A surface that mixes nonpolar side chains with charges of both signs poses a double problem for an antibody, which must cover the first while leaving the second with water or polar partners. The site examined here, on a bacterial DUF2007 domain-containing protein, was of this kind: a helix bearing leucines, glutamates and a lysine, flanked by loops, a strand and the C-terminal helix. All structures and binding effects described here, however reasonable they look, were predicted and not measured.

Target sequence: MGEKWIVVASALPLEASLVKGLLESAGIPVRLRGEAIGRLYGLNLGPLGEVEVLVPEGKVDQAREILEEHGG

Starting antibody Fv: VH: QVQLVQSGAEVKKPGASVKVSCKASGYTSPVNLINWMRQAPGQGLEWMGWINMNNGETTYADKFQGRVTFTLDTSISTAYMELSRLRSDDTAVYYCARDEHEGYNIEGSYWGQGTLVTVSS VL: DVVMTQSPLSLPVTLGQPASISCRSSQSDPYSDGIPDLHWYLQKPGQSPQLLIYLISFRLSGVPDRFSGSGSGTDFTLKISRVEAEDVGVYYCMQMRDILRTFGQGTKLEIK

Co-folded model of the target and the binder:
Amino acid sequence: MGEKWIVVASALPLEASLVKGLLESAGIPVRLRGEAIGRLYGLNLGPLGEVEVLVPEGKVDQAREILEEHGG
Amino acid sequence: QVQLVQSGAEVKKPGASVKVSCKASGYTSPVNLINWMRQAPGQGLEWMGWINMNNGETTYADKFQGRVTFTLDTSISTAYMELSRLRSDDTAVYYCARDEHEGYNIEGSYWGQGTLVTVSS
Amino acid sequence: DVVMTQSPLSLPVTLGQPASISCRSSQSDPYSDGIPDLHWYLQKPGQSPQLLIYLISFRLSGVPDRFSGSGSGTDFTLKISRVEAEDVGVYYCMQMRDILRTFGQGTKLEIK
């Protein structure tokens, strides 16, 4: 789809993947966007290694509601 | 406890349609997809699609697009799978299933008992 | 479309011995940099399938620790450290990707 993708969470890779599983289990498409490969291979110049969790803009409110209810 | 109970076995002729029900009971969370799978005799599992019990949104696997319809009746917590223009190779056990989450983790995966649909002339 | 390929398709094992089942995805997830959402199911004879492991390596509550999952990218493995009689059945990997689910063709584990 040509729909815009919006970041709804940022977390370390394991947690981001768990968040993705939860949202997809609710029928919400998810993309994970991590740091550049160079940062992952220890260049020590990047951020905390967090992964962004993105959903289509039409699903943002639903996604945020689910994350608030399941946050932990 | 979460429980999925499906309607009974069906025998159909080619060209007919079948509608299988799946009644959900127990805890209902905001994460509430019912997935439909089938399994032909002696064969593996095949995902058919899902329906969101909260809003009725559906997704169908490409193989079944145009032949399968998922519906729901929220007043009795029941999802339905209807498959049309049946062929002999649609003979299978049909399953509904849903995952339950605690926080971000899967707490359990719950499957109905299966519904055998036999398509024969 | 993703194709999930399991090997072996038939796995006879002596009681108490280890077992290993491979699952391979035909392609990586082009839209996600995270851990692939790969599950393992067991279907015991005459029963509905049951989930054993989700997100590659997380065991569901009640699943014995002799079951373990590993893998990355497109290659995944389910291991049983010591096979017991109750482990007999057909094992399926399943990948959830872009809200779609794809099962492998199954691996039948039986006691020889």

Residues were numbered sequentially along each chain, and the antibody's are marked heavy or light. In the starting model, the heavy chain covered target L22, S25 and A26 and reached the C-terminal helix, while the light chain ran from target L14 past E24 to the strand at R31 and L32. Each mutation was made in the best design so far, called the working design, and compared with it.

The first design carried light D98E in CDR-L3, where the aspartate only grazed target E24. The mutation was predicted to be neutral and was not kept. Glutamate made the same marginal contact, so lengthening the acid brought it no new partner.

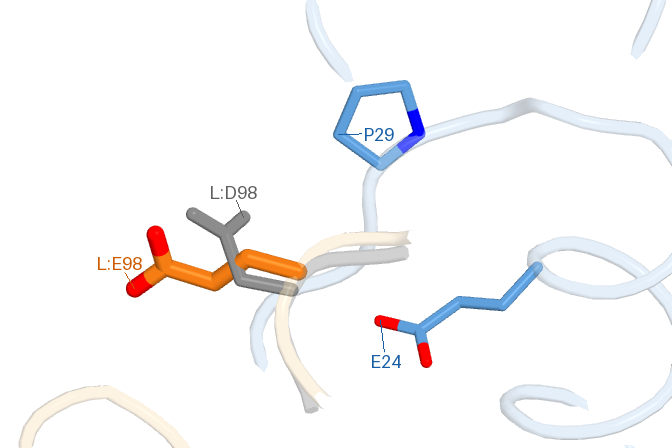
Light D98E beside target E24 and P29, with the old side chain in gray, the new one in orange and target residues in blue. These views use one predicted model apiece and draw its polar contacts as dashes; the discussion ignores those that don't recur across predictions.

Light G34K replaced a CDR-L1 glycine that brushed target S17 and L32. Computed binding hardly moved, and glycine stayed. The lysine found no lasting contact. Neighboring light D33 gained a salt bridge to target K20 but lost its hydrogen bond to the backbone of target G34, changes that may have offset each other.

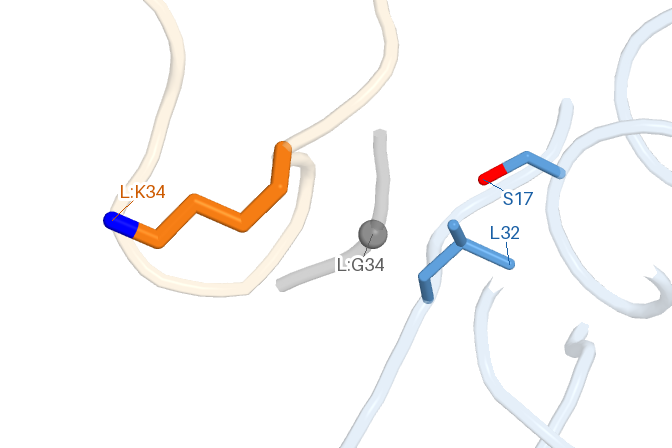
Light G34K with target S17 and L32.

Heavy Y104I altered a CDR-H3 tyrosine that lay against target E15, L18, V19, L22, H70 and G71. This design scored about level with the working design and was set aside. Isoleucine retained only target E15 and L18, while light D33 picked up target R33 and a salt bridge to target R39. A smaller hydrophobic residue may have sufficed, although the light-chain gains could have masked a loss.

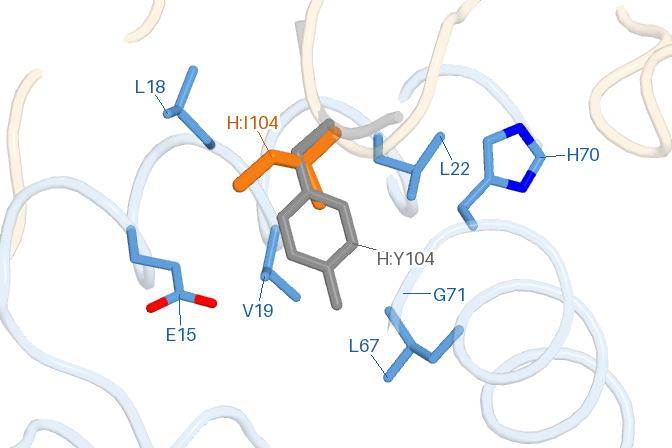
Heavy Y104I among target E15, L18, V19, L22, H70 and G71.

In the same loop, heavy H101W replaced a histidine resting on target L22. The calculation showed no real preference, so histidine remained. The indole spread over target G21, L22 and S25, but the wider coverage apparently added little.

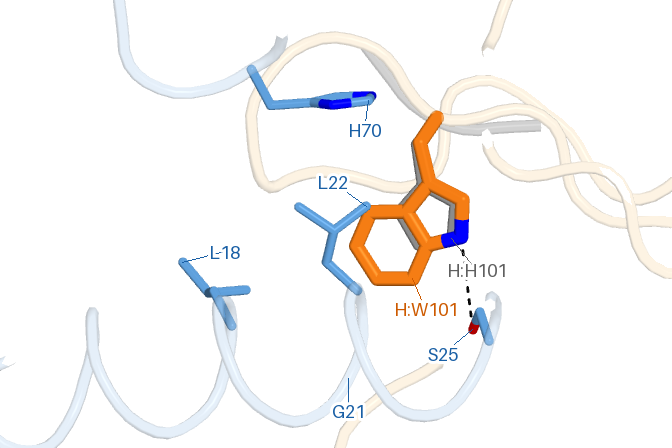
Heavy H101W with target L18, G21, L22, S25 and H70.

Heavy P30T changed a CDR-H1 proline that leaned on target E69 and H70 in the C-terminal helix. Computed binding went up, and this became the working design. Threonine stayed against target E69 and formed a hydrogen bond to it. The likely advantage was a hydroxyl donor for the carboxylate, something proline cannot supply.

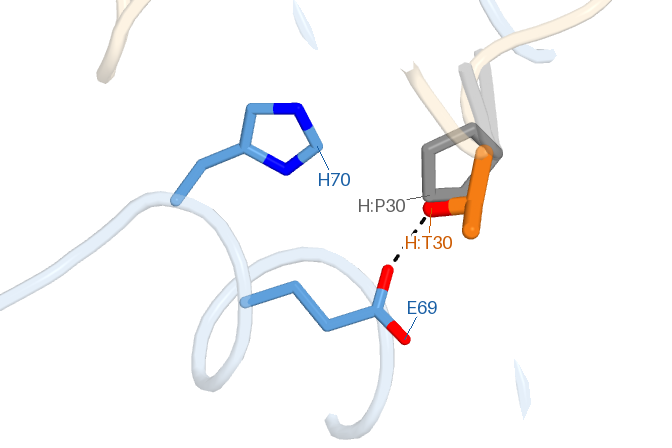
Heavy P30T next to target E69 and H70.

Heavy S109A removed the hydroxyl from a CDR-H3 serine that had no consistent contact with the target. The variant scored far below the working design and was dropped. It could not be placed on the target with confidence, so contacts offered no explanation. The serine may have supported the shape of the loop.

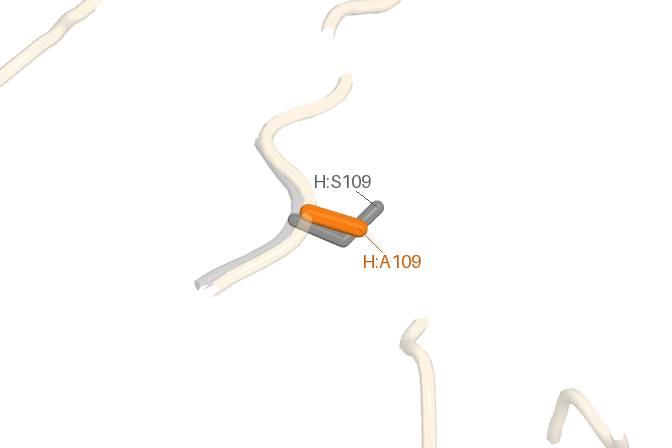
Heavy S109A laid onto the earlier design's pose, with no target residue near enough to draw.

Heavy H101F returned to the histidine beside target L22. It was predicted to be neutral and was not adopted. Phenylalanine touched target L22 and S25. Since histidine, tryptophan and phenylalanine fared alike, the position seemed to accept aromatic rings of differing size and polarity.

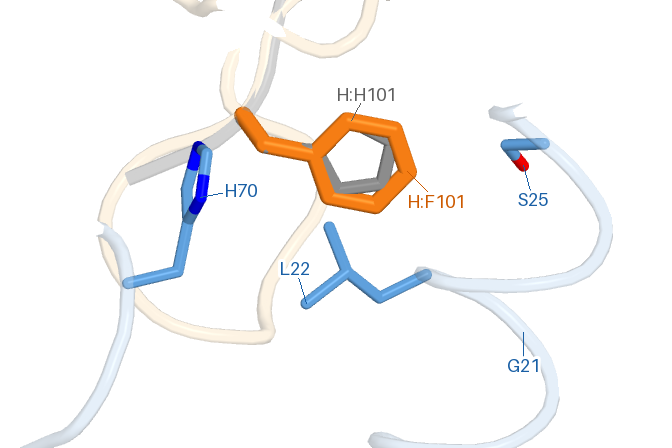
Heavy H101F with target G21, L22, S25 and H70.

Light D98E was then tried in the presence of heavy P30T, with the aspartate still at the fringe of target E24. Neither form was superior by the score, and aspartate was retained. As before, glutamate merely skimmed target E24.

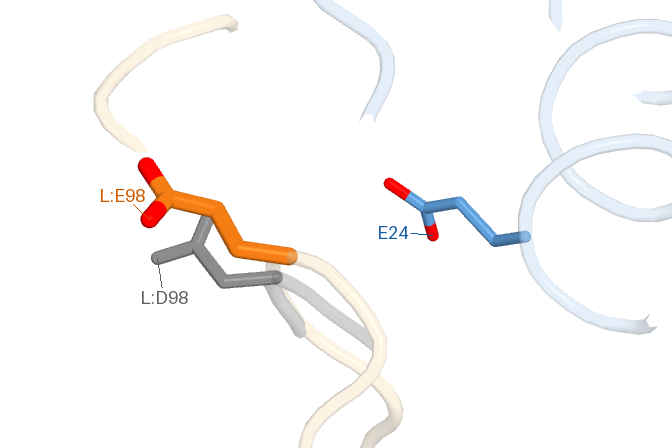
Light D98E near target E24.

Light P36A replaced a CDR-L1 proline that lacked any stable target contact. Computed binding was essentially unchanged, and proline stayed. Alanine also found no partner, and the model lost the hydrogen bonds from light D33 to target G34 and from light I35 to target S17, along with the contact of light M96 with target E24. These interactions may have contributed little at that stage.

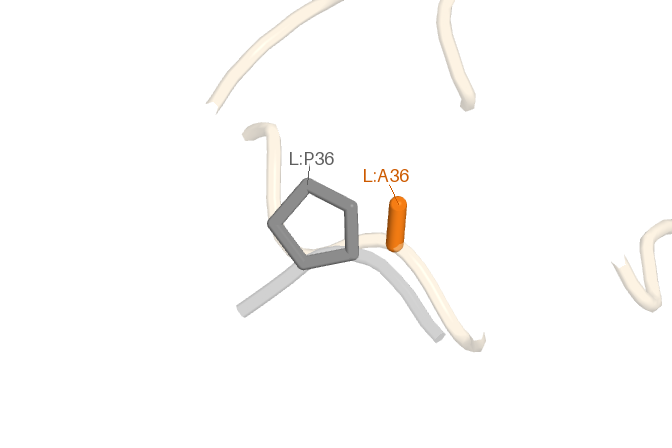
Light P36A, with no target residue close enough to be shown.

Heavy E57W changed a CDR-H2 glutamate that formed a salt bridge with target K59. The calculation disfavored the mutation, and it was discarded. Tryptophan lay against target K59 and Q62, heavy N52 gained a hydrogen bond to the backbone of target A26, and light D33 lost its bond to target G34. An aromatic ring against two polar side chains was probably a poor substitute for the charge pair.

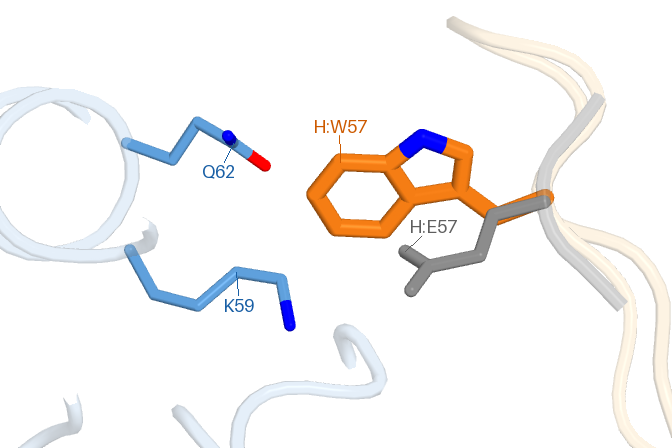
Heavy E57W facing target K59 and Q62.

Heavy E102S replaced a CDR-H3 glutamate that made no sustained contact with the target. It was predicted to be beneficial and joined heavy P30T in the working design. Serine had no steady partner either, leaving the gain unexplained by contacts. Removing a negative charge may have eased longer-range repulsion from the target's glutamates, or the smaller residue may have suited the loop.

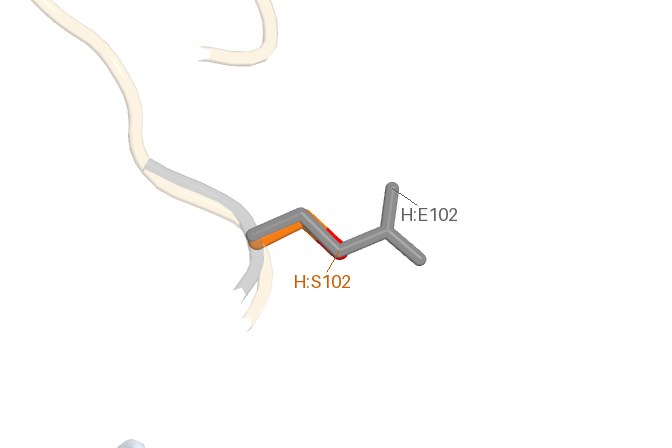
Heavy E102S, with no target residue within drawing range.

Heavy G103L added a branched side chain at the adjacent CDR-H3 glycine, which lightly touched target L22 and H70. Computed binding went down, and glycine was kept. Leucine made only the same faint contacts, suggesting added bulk without useful packing.

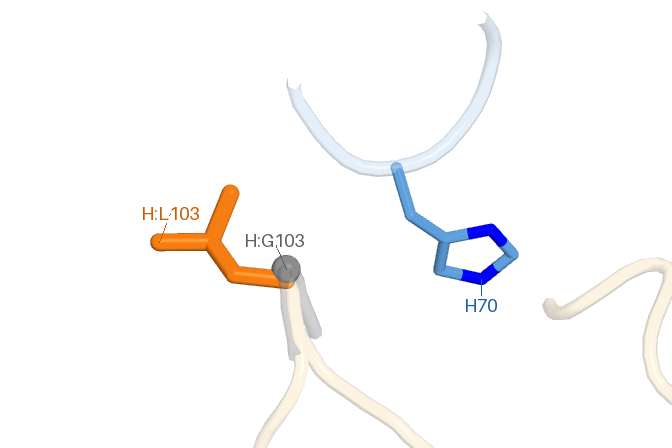
Heavy G103L near target H70.

Heavy G103K put a flexible, charged side chain on that same glycine at the edge of target L22 and H70. The design was inferior by the score and was rejected. Lysine reached target G71 but formed no salt bridge. With two such different replacements disfavored, the loop probably depended on the small size or backbone freedom of glycine.

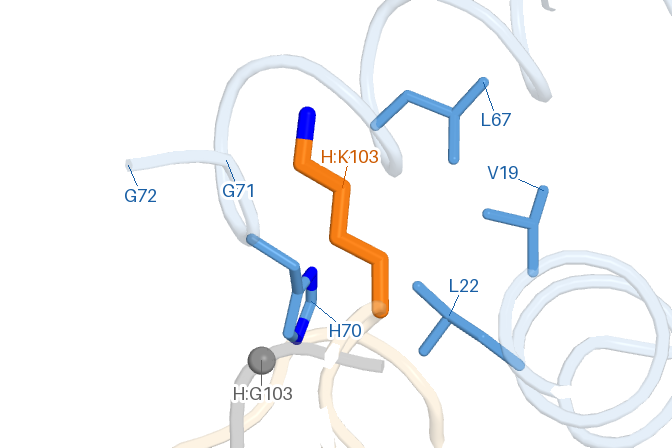
Heavy G103K with target L22, H70, G71 and G72, the old binder laid onto the new pose.

Light D37S changed a CDR-L1 aspartate that sat close to the like charge of target E24. The variant scored above the working design and replaced it. Serine hydrogen-bonded to both target K20 and E24, so the likely cause was the exchange of repulsion for a hydroxyl able to both donate and accept. Nearby contacts also shifted: light L55 gained target G21, light F58 gained target L18, light I35 traded target L14 for L32, and light D33 let go of target R33 and G34.

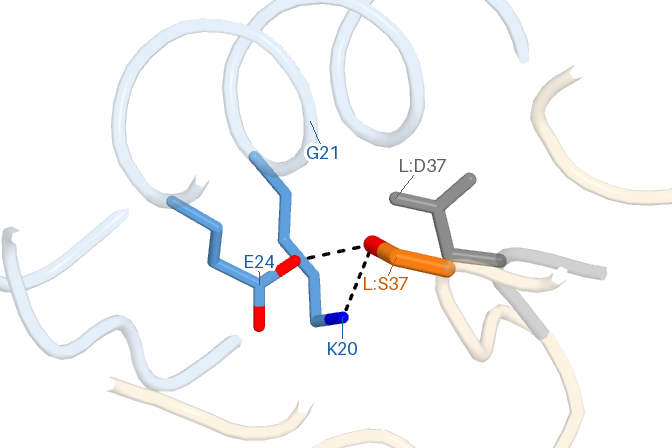
Light D37S with target K20, G21 and E24.

Heavy Y104N placed a small amide where tyrosine spanned target E15, L18, V19, L22, H70 and G71. It was predicted to be strongly deleterious, and tyrosine remained. Asparagine held only target L18. Elsewhere, light I99 gained target G27 and I28, and light D98 lost target P29. Isoleucine had also shed contacts, without penalty though in an earlier working design, so nonpolar character probably mattered more here than the full reach of the ring.

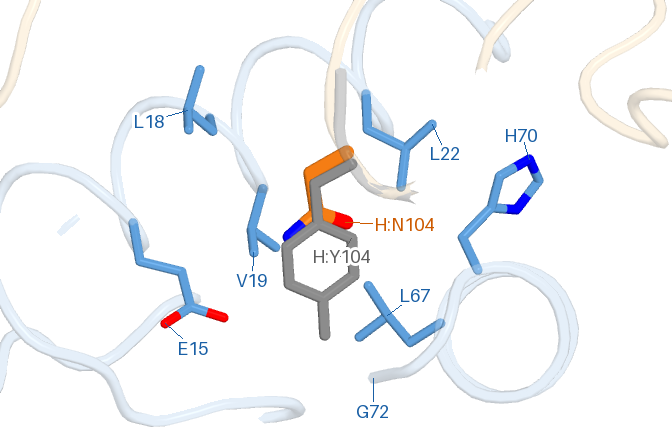
Heavy Y104N among target E15, L18, V19, L22, L67 and H70.

Light I99G deleted a CDR-L3 side chain that rested on target P29 in the working design. Computed binding fell, and the mutation was not carried forward. Glycine only grazed target G27, light D98 came away from target P29, and light R101 lost its hydrogen bond to the backbone of target E24. The isoleucine seemed both to cover the proline and to steady its own loop.

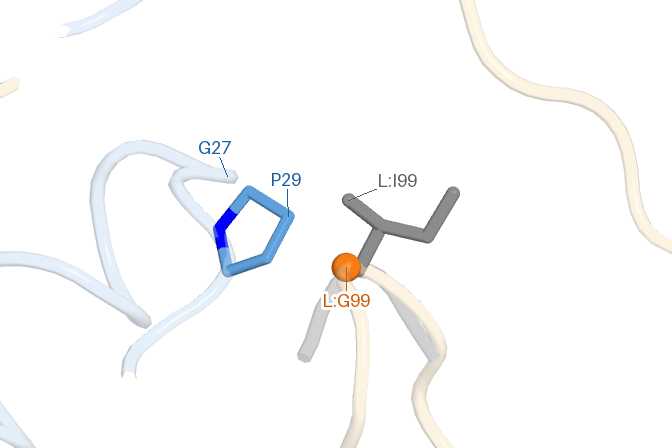
Light I99G beside target G27 and P29.

Light D33R reversed the charge of a CDR-L1 aspartate that by then had just a glancing contact with target L43. The calculation strongly disfavored it, and aspartate stayed. Arginine lay against target R33 and G34. Light I99 gained target G27 and I28, but light L55, D98 and R101 lost their respective contacts with target G21, P29 and E24. A long cation near target R33 and R39 may have been repelled and displaced the light chain.

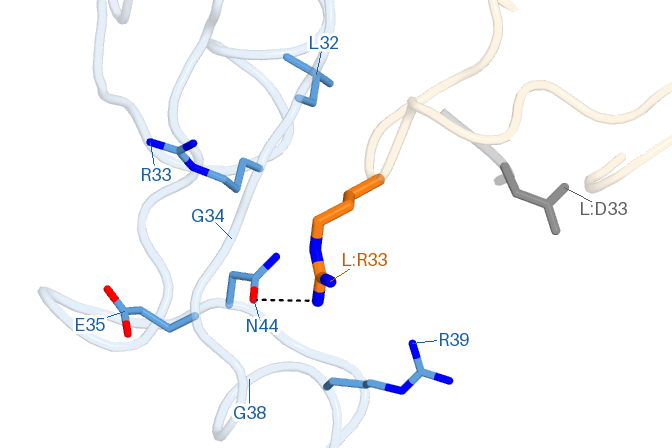
Light D33R with target R33, G34, E35 and R39, the old binder laid onto the new pose.

Heavy L33Y enlarged a CDR-H1 leucine seated on target S25 and A26 at the end of the central helix. This design was far inferior by the score and was not kept. Tyrosine touched target A26 and hydrogen-bonded to its backbone, but the contact with target S25 disappeared and light D29 came near the like charge of target E24. The ring was probably too large for a spot where the two proteins approached closely.

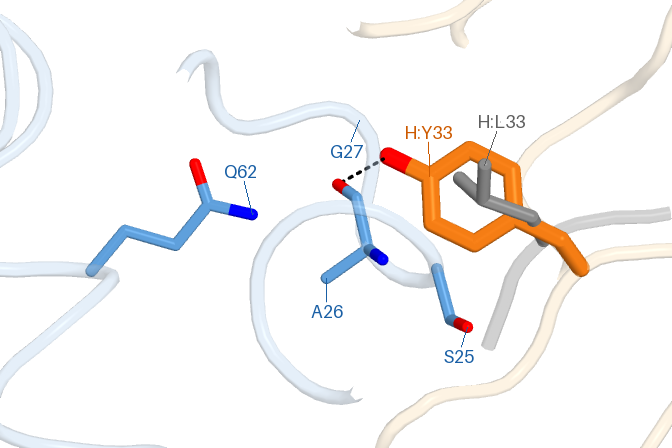
Heavy L33Y with target S25, A26, G27 and Q62.

The best design overall combined heavy P30T+E102S with light D37S. It scored far above the starting antibody, and its interface was predicted with moderate confidence.

Final sequence: VH: QVQLVQSGAEVKKPGASVKVSCKASGYTSTVNLINWMRQAPGQGLEWMGWINMNNGETTYADKFQGRVTFTLDTSISTAYMELSRLRSDDTAVYYCARDEHSGYNIEGSYWGQGTLVTVSS VL: DVVMTQSPLSLPVTLGQPASISCRSSQSDPYSDGIPSLHWYLQKPGQSPQLLIYLISFRLSGVPDRFSGSGSGTDFTLKISRVEAEDVGVYYCMQMRDILRTFGQGTKLEIK

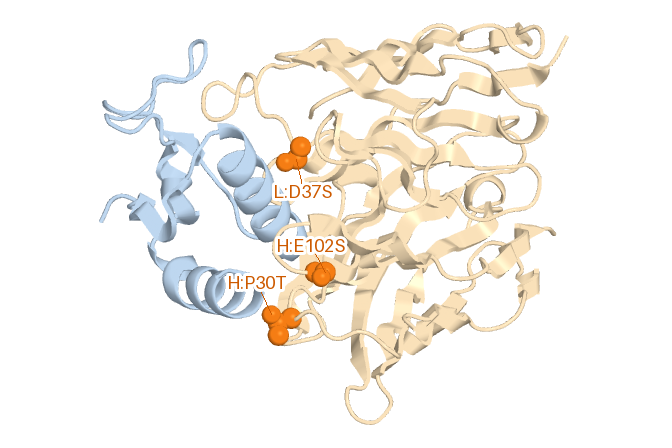
The whole final complex, with the target in pale blue, the binder in pale orange and the side chains of heavy T30, heavy S102 and light S37 as orange spheres.

Taken together, the predictions favored nonpolar cover over the central helix. Heavy 104 called for a hydrophobic side chain, tyrosine or isoleucine, against target L18, and heavy 101 accepted each aromatic ring tried against target L22. Aliphatic residues suited the end of the helix and the following loop, with heavy L33 on target S25 and A26 and light I99 on target P29. Heavy V31 and W50 and light Y31, I35, L55, F58 and M96 also lined the modelled interface but were never varied.

At the charged positions, the predictions favored matched polar partners: threonine at heavy 30 for target E69, serine at light 37 for target K20 and E24, and glutamate at heavy 57 for target K59. Within CDR-H3 they preferred heavy S102, G103 and S109, despite little or no direct contact. They argued against an acid at light 37 or heavy 102, arginine at light 33, a large ring at heavy 33 or 57, bulk at heavy 103, a small polar residue at heavy 104, and removal of the light 99 side chain or the heavy 109 hydroxyl. Enlarging a side chain never clearly raised computed binding, whereas each retained mutation introduced a small, uncharged hydroxyl residue.